User: I'm looking at a nanobody modelled on a KOW domain-containing protein from Myxococcia. Which surface of the target does it cover, and what would improve it?
Target sequence: MLTYTPSEKERLLSLCPFQIGERVKFKSGHDLAGKQGTITRIRPSHLIRDKLLIAVDVDDVEDDFENFGYAEHLDRIESKQPPVQTT
Starting nanobody: QVQLVEYGGGSVQAGGYLRLSCVASGSIFSLSLMGWYRQAPGKERELVASIWSGGSAYYADSVKGRFTISRDNAKNTVYLQMNSLKPEDTAVYYCAAGRNTGETFPYWGQGTQVTVSS

Model: It covers a mostly loop-built face. One part is the target's Gly29, His30 and Asp31; another runs from Ser45 to Ile48, with Lys51; a third holds Phe65, Glu66 and Tyr70. Strand residues Arg43, Leu53 and Phe68 and helix residue His73 complete it. So the surface mixes greasy patches with charges of both signs. The binder's CDR2 lies over Gly29 to Asp31 and His73, while its CDR3 spans Phe65, Phe68 and the Arg43 to Leu53 region. Numbers count straight along each chain, not by an antibody scheme. Whether a change is said to help, hurt or do nothing, that is a computed estimate, as are the structures; none of it is measured.

User: Take leucine in place of the binder's Tyr58 in CDR2. The tyrosine packs against the target's Ile48, Lys51, Tyr70, Glu72 and His73, and hydrogen-bonds to Glu72 and His73. Would this substitution be considered affinity-maturing?

Model: No, it is predicted to erode affinity, by a large margin, so the starting design remains the current lead. The model finds no placement for Leu58 that it trusts. A likely reason is that leucine is greasy but cannot hydrogen-bond to Glu72 or His73.

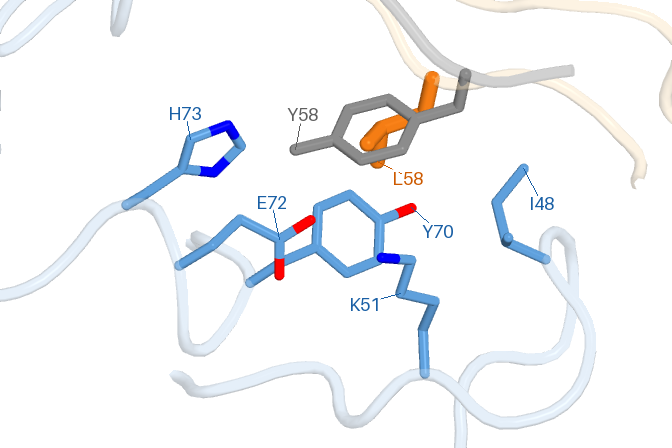
Leucine in place of the binder's Tyr58, with the old side chain gray, the new one orange and the target's Ile48, Lys51, Tyr70, Glu72 and His73 blue. Each close-up shows one of several predicted models, with close polar atoms joined by dashes; the text counts only contacts that most of the models share.

User: Next, histidine in place of the binder's Trp52, also in CDR2. The tryptophan lies against the target's His30, Phe68, Tyr70 and His73. Would you expect this to loosen the hold on the target?

Model: Yes, the hold is predicted to loosen plainly, and the current lead stays. His52 has no reliable modelled position. Histidine is aromatic too, but smaller and more polar, so it probably covers less of that largely aromatic patch.

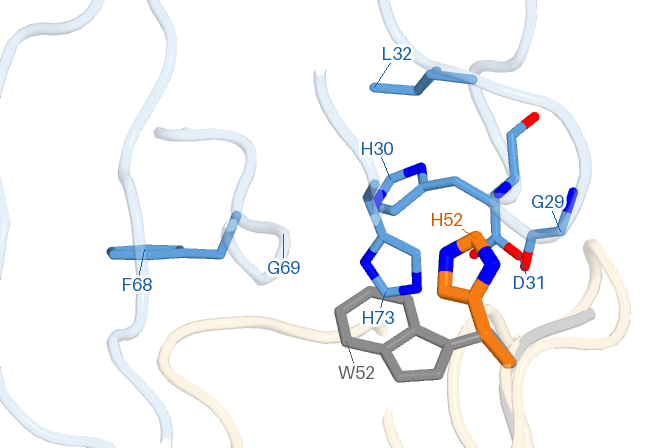
Histidine in place of the binder's Trp52, laid onto the earlier design's pose, near the target's His30, Phe68 and His73.

User: Now a pair: serine in place of the binder's Tyr58, and glutamate in place of its Phe105 in CDR3, which rests on the target's Leu47. In which direction does affinity shift?

Model: Downward; a large drop is predicted, and the lead is unchanged. Neither new side chain is placed with confidence. Serine is far smaller than tyrosine, and glutamate brings charge to a greasy contact; either could be to blame, and the pair cannot say which.

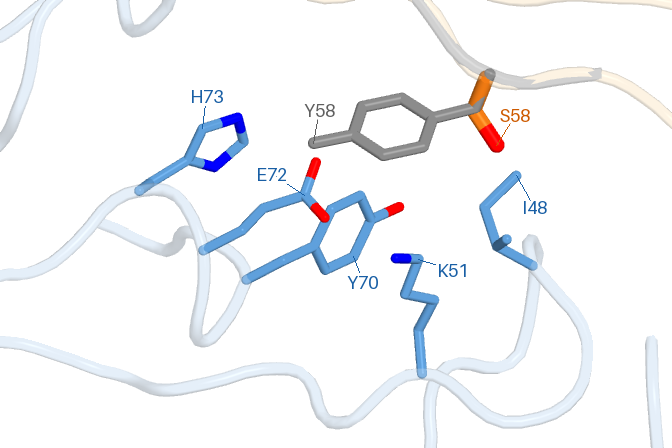
Serine in place of the binder's Tyr58, laid onto the earlier design's pose, near the target's Ile48, Lys51, Tyr70, Glu72 and His73.

User: What about aspartate in place of the binder's Glu103, with valine in place of Phe105? Glu103 forms a salt bridge with the target's Arg43, hydrogen-bonds to Ser45, Tyr70 and the backbone of His46, and packs on Ser45, Leu47 and Leu53. Would this design disrupt binding?

Model: Yes, binding is predicted to be badly disrupted, and the lead stays. The model is unsure where both residues go. Aspartate keeps the negative charge but is shorter, so it may not reach the same partners; valine's smaller surface could also contribute.

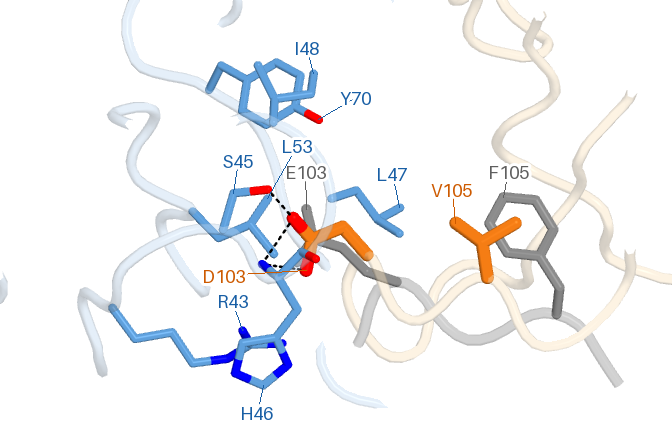
Aspartate in place of the binder's Glu103 and valine in place of Phe105, near the target's Arg43, Ser45, Leu47 and Tyr70.

User: Consider alanine in place of the binder's Ser56, with isoleucine in place of Phe105. The serine's backbone pairs with that of the target's Gly29, and its side chain hydrogen-bonds to Gly29's backbone and to His73. Is binding impaired?

Model: Yes, severely, by prediction, and the lead is kept. Neither replacement gets a dependable position. Alanine lacks the hydroxyl that makes those side-chain bonds, which is a plausible cause, though the isoleucine is not ruled out.

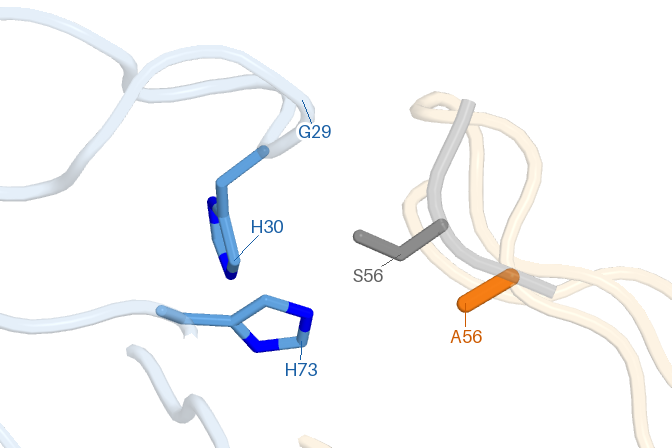
Alanine in place of the binder's Ser56, near the target's Gly29, His30 and His73.

User: And three together: phenylalanine in place of the binder's Gly55, whose backbone pairs with that of the target's Gly29; aspartate in place of Glu103; and tyrosine in place of Phe105. If the binder carried these, would its binding get stronger?

Model: No, it is predicted to weaken greatly instead, so the lead stands. None of the three is confidently modelled. Bulk at position 55 may crowd the Gly29 contact, and the shorter acid is again present, but their shares cannot be separated.

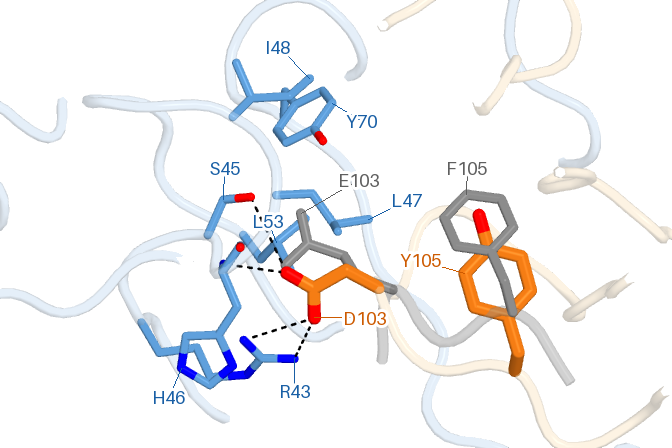
Aspartate in place of the binder's Glu103 and tyrosine in place of Phe105, near the target's Arg43, Ser45, Leu47 and Tyr70.

User: Moving to CDR1, try arginine in place of the binder's Leu33, which only grazes the target's Leu47. Would that be affinity-maturing?

Model: Yes, a plain gain in affinity is predicted, and this design becomes the current lead. Arg33 now packs on the target's Phe68, as does the binder's Glu103. In exchange, Ser56 loses its bond to Gly29's backbone and its packing on His73, and Tyr58 leaves Lys51. Arginine's longer side chain probably helps it reach Phe68.

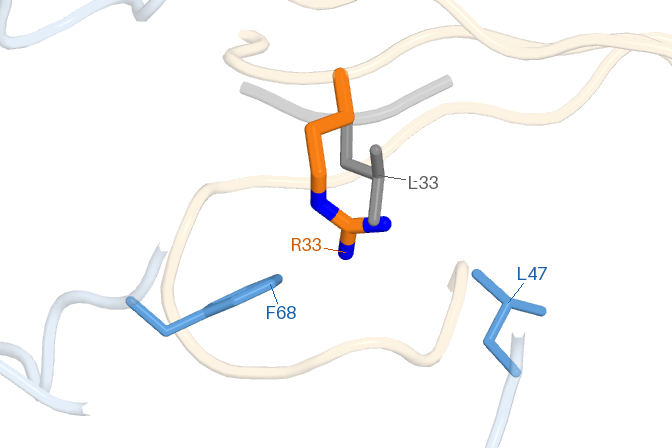
Arginine in place of the binder's Leu33, near the target's Leu47 and Phe68.

User: On that lead, put leucine in place of the binder's Ser53, lysine in place of Arg99 and threonine in place of Asn100. Ser53 makes slight contact with the target's Asp31, Arg99 packs on Phe65, and Asn100's side chain hydrogen-bonds to Phe68's backbone. Does this loosen the hold?

Model: Yes, much looser binding is predicted, and the Arg33 design remains the lead. No new residue has a trusted placement. Greasy leucine suits charged Asp31 poorly, which may matter, but the three changes are not tested apart.

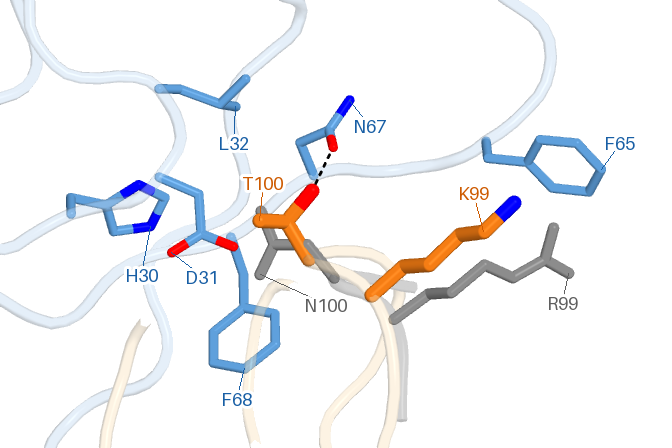
Lysine in place of the binder's Arg99 and threonine in place of Asn100, near the target's Asp31, Phe65 and Phe68.

User: Then arginine in place of the binder's Gly102 and tyrosine in place of Thr104. The glycine brushes the target's Phe68 and the threonine brushes Met1. Which way does affinity go?

Model: Upward; a plain rise is predicted, and both substitutions are carried forward in a new lead. Yet Arg102 still only brushes Phe68, and Tyr104 has no lasting contact with the target. The contacts do not explain the gain, nor show which change matters.

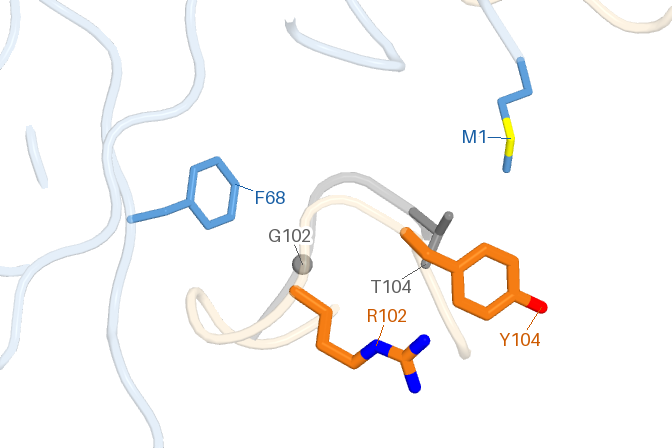
Arginine in place of the binder's Gly102 and tyrosine in place of Thr104, near the target's Met1 and Phe68.

User: Back to position 56, with glycine in place of the binder's Ser56. In this lead the serine pairs backbone to backbone with the target's Gly29, packs on it, and hydrogen-bonds to His73. Would glycine disrupt binding?

Model: Yes, a large loss of binding is predicted, and the lead is kept. Gly56 holds no steady contact, and neighbouring Gly55 loses its own backbone pairing with Gly29. Tyr58 regains Lys51 and Glu103 packs on His46, evidently without compensating. Glycine has no side chain to bond with His73, the likeliest reason.

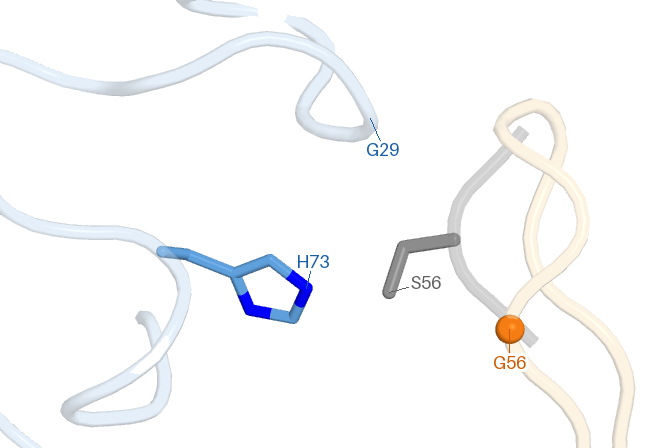
Glycine in place of the binder's Ser56, near the target's Gly29 and His73.

User: Try serine in place of the binder's Phe29, histidine in place of Asn100 and glycine in place of Thr101. Phe29 has no steady contact, Asn100 pairs through its backbone with the target's Phe68, and Thr101 packs on Phe65. Is binding impaired?

Model: No, it is predicted to be preserved at about the same level, so the lead does not change. His100 packs on Asp31 and Phe65, and Gly101 only skims the loop. The binder's Ser53 gains hydrogen bonds to Asp31, while Arg33 loses Phe68. Those gains and losses may roughly cancel.

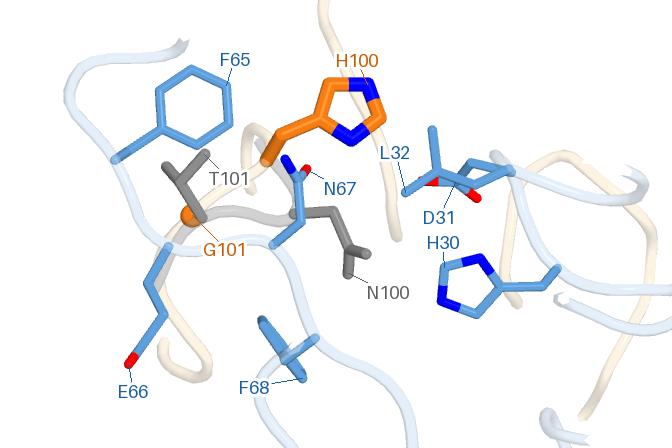
Histidine in place of the binder's Asn100 and glycine in place of Thr101, near the target's Asp31, Phe65, Glu66 and Phe68.

User: Now tyrosine in place of the binder's Ser53, glutamate in place of Ser56 and serine in place of Thr101. The old residues touch Asp31, Gly29 with His73, and Phe65 respectively. Would binding get stronger?

Model: No, it is predicted to become far weaker, and the lead stays. All three new residues are uncertainly placed. Glutamate is bigger than serine and charged, so it may fit poorly beside Gly29, but the trio hides each one's effect.

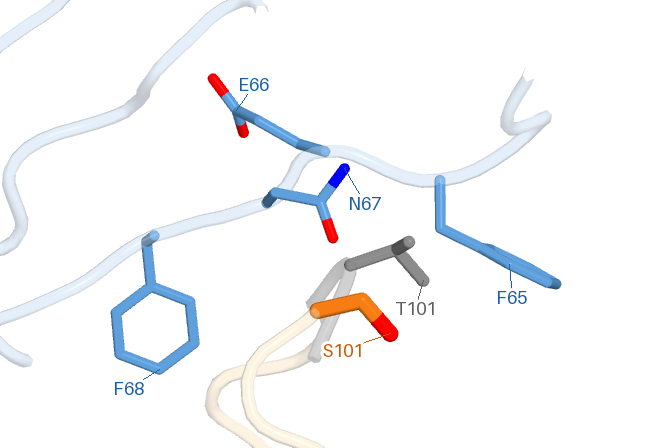
Serine in place of the binder's Thr101, near the target's Phe65, Glu66, Asn67 and Phe68.

User: Another trio: arginine in place of the binder's Gly55, tryptophan in place of Tyr58 and tyrosine in place of Asn100. Gly55 and Asn100 pair through their backbones with the target's Gly29 and Phe68, and Tyr58 now packs on Ile48. Is this affinity-maturing?

Model: No, affinity is predicted to erode heavily, and the lead holds. The model commits to no position for any of them. All three side chains are larger than those they replace, so crowding is a fair guess, not a demonstrated cause.

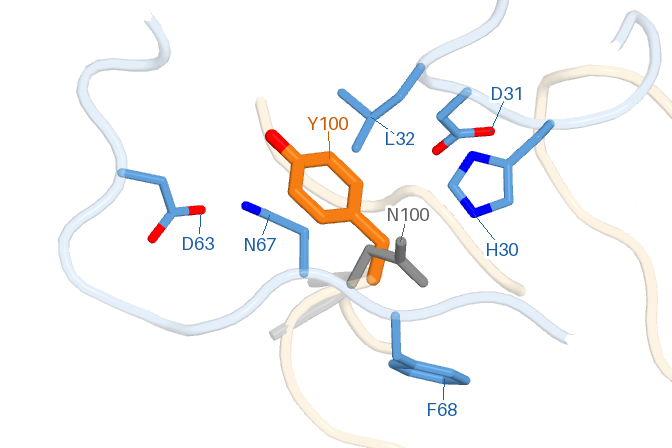
Tyrosine in place of the binder's Asn100, near the target's His30, Asp31, Asn67 and Phe68.

User: Suppose methionine replaces the binder's Tyr58, tyrosine replaces Asn100 and lysine replaces Glu103, which still bridges to the target's Arg43 and now also packs on Phe68. Does the hold loosen?

Model: Yes, drastically, according to the prediction, and the lead remains. Again the new side chains lack a credible pose. Lysine would set positive charge where Glu103 met positive Arg43, a probable penalty, though the other two changes may add to it.

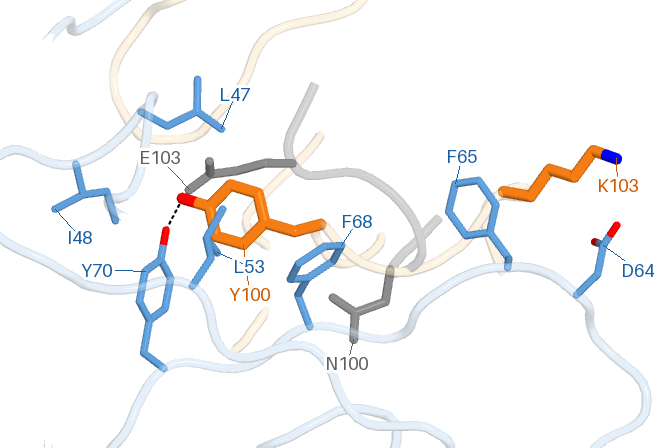
Tyrosine in place of the binder's Asn100 and lysine in place of Glu103, near the target's Leu47, Leu53, Phe68 and Tyr70.

User: Keep Thr101 this time, and put serine in place of the binder's Phe29 and histidine in place of Asn100. Which direction does affinity take?

Model: Downward; a plain drop is predicted, and the lead is retained. Oddly, His100 gains contacts: it hydrogen-bonds to the target's Asp31 and Asn67, packs on both and on Leu32, and keeps the backbone pairing with Phe68. But Ser32 loses its bond to Asp31, and Trp52 its packing on Tyr70, which may outweigh the gains. The same pair with Gly101 came out about even, so that glycine seems to help here.

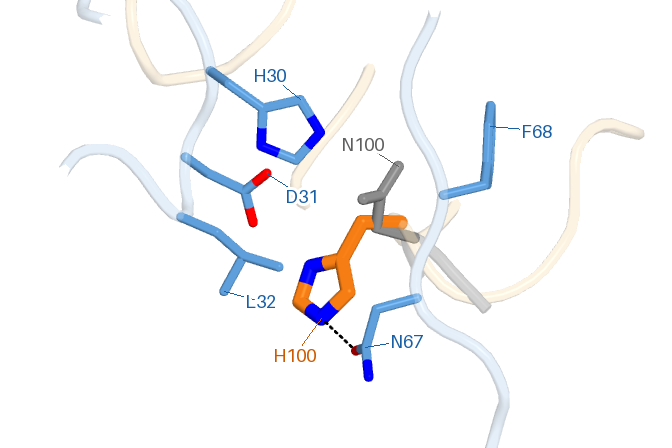
Histidine in place of the binder's Asn100, near the target's Asp31, Leu32, Asn67 and Phe68.

User: With Phe29 left alone, use histidine in place of the binder's Asn100, glycine in place of Thr101 and aspartate in place of Pro106, which has no steady contact. Would that disrupt binding?

Model: No, it is predicted to enhance binding plainly, and this design is the new lead. His100 packs on Phe65, Trp52 adds packing on Asp31, and Ser53 gains hydrogen bonds to Asp31, though Arg33 leaves Phe68. Asp106 touches nothing steadily. Compared with the earlier, neutral trio, either keeping Phe29 or adding Asp106 could make the difference; the contacts do not tell.

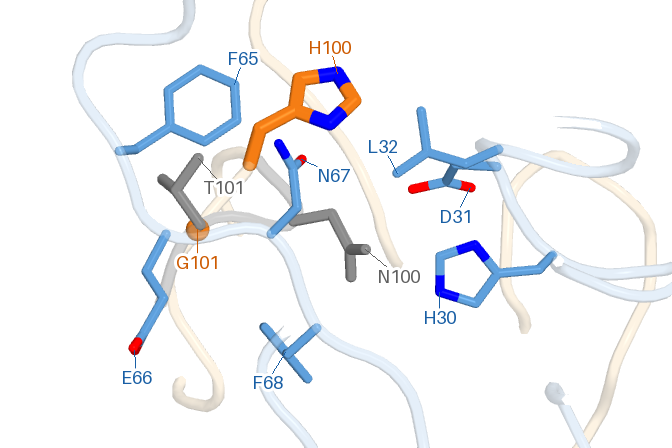
Histidine in place of the binder's Asn100 and glycine in place of Thr101, near the target's Asp31, Phe65, Glu66 and Phe68.

User: On this lead, place threonine in place of the binder's Phe105, which packs on the target's Leu47. Is binding impaired?

Model: Yes, a plain impairment is predicted, so the lead stays as it is. Thr105 has no steady contact, and extra packing of His100 on Asp31 does not make up for it. Threonine is smaller and more polar, so the greasy contact with Leu47 is probably what is missed.

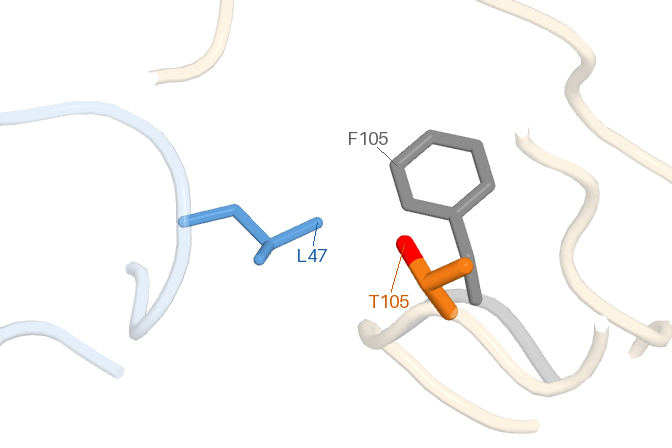
Threonine in place of the binder's Phe105, near the target's Leu47.

User: Which design is best overall, then?

Model: The one carrying Arg33, His100, Gly101, Arg102, Tyr104 and Asp106. It is predicted to be far better than the starting nanobody, with a confidently modelled interface.
Best design: QVQLVEYGGGSVQAGGYLRLSCVASGSIFSLSRMGWYRQAPGKERELVASIWSGGSAYYADSVKGRFTISRDNAKNTVYLQMNSLKPEDTAVYYCAAGRHGREYFDYWGQGTQVTVSS

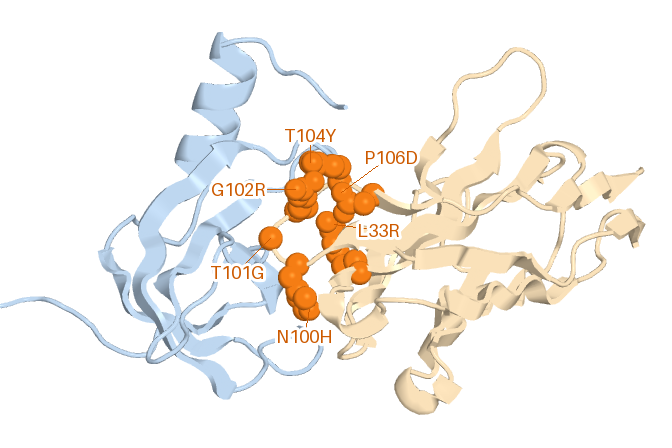
The whole complex, with the target pale blue, the binder pale orange and the side chains that differ from the start shown as orange spheres.

User: What does this target want from a binder?

Model: The predictions favor keeping a small hydroxyl side chain at binder position 56, beside the target's Gly29 and His73: glycine alone costs a lot, and alanine and glutamate fail in company. They favor a broad aromatic at 52 over His30, Phe68, Tyr70 and His73, and tyrosine at 58, where leucine alone does badly and serine, tryptophan and methionine fare no better in combinations. At 105, phenylalanine suits Leu47; threonine alone is worse, while other replacements are tested only alongside further changes.

Glutamate at 103 looks central, facing Arg43, Ser45, His46 and Tyr70. Avoid shortening it or reversing its charge, though neither is tested alone. Gly55 is also best left small, with the same doubt.

Arginine at 33 is favored by itself, but its packing on Phe68 is absent from the best design, so that contact may not be the whole story. Histidine at 100 depends on its company and looks better with glycine at 101. The gains that came with Arg102, Tyr104 and Asp106 remain unexplained by contacts, so treat them as leads to test separately, not as rules.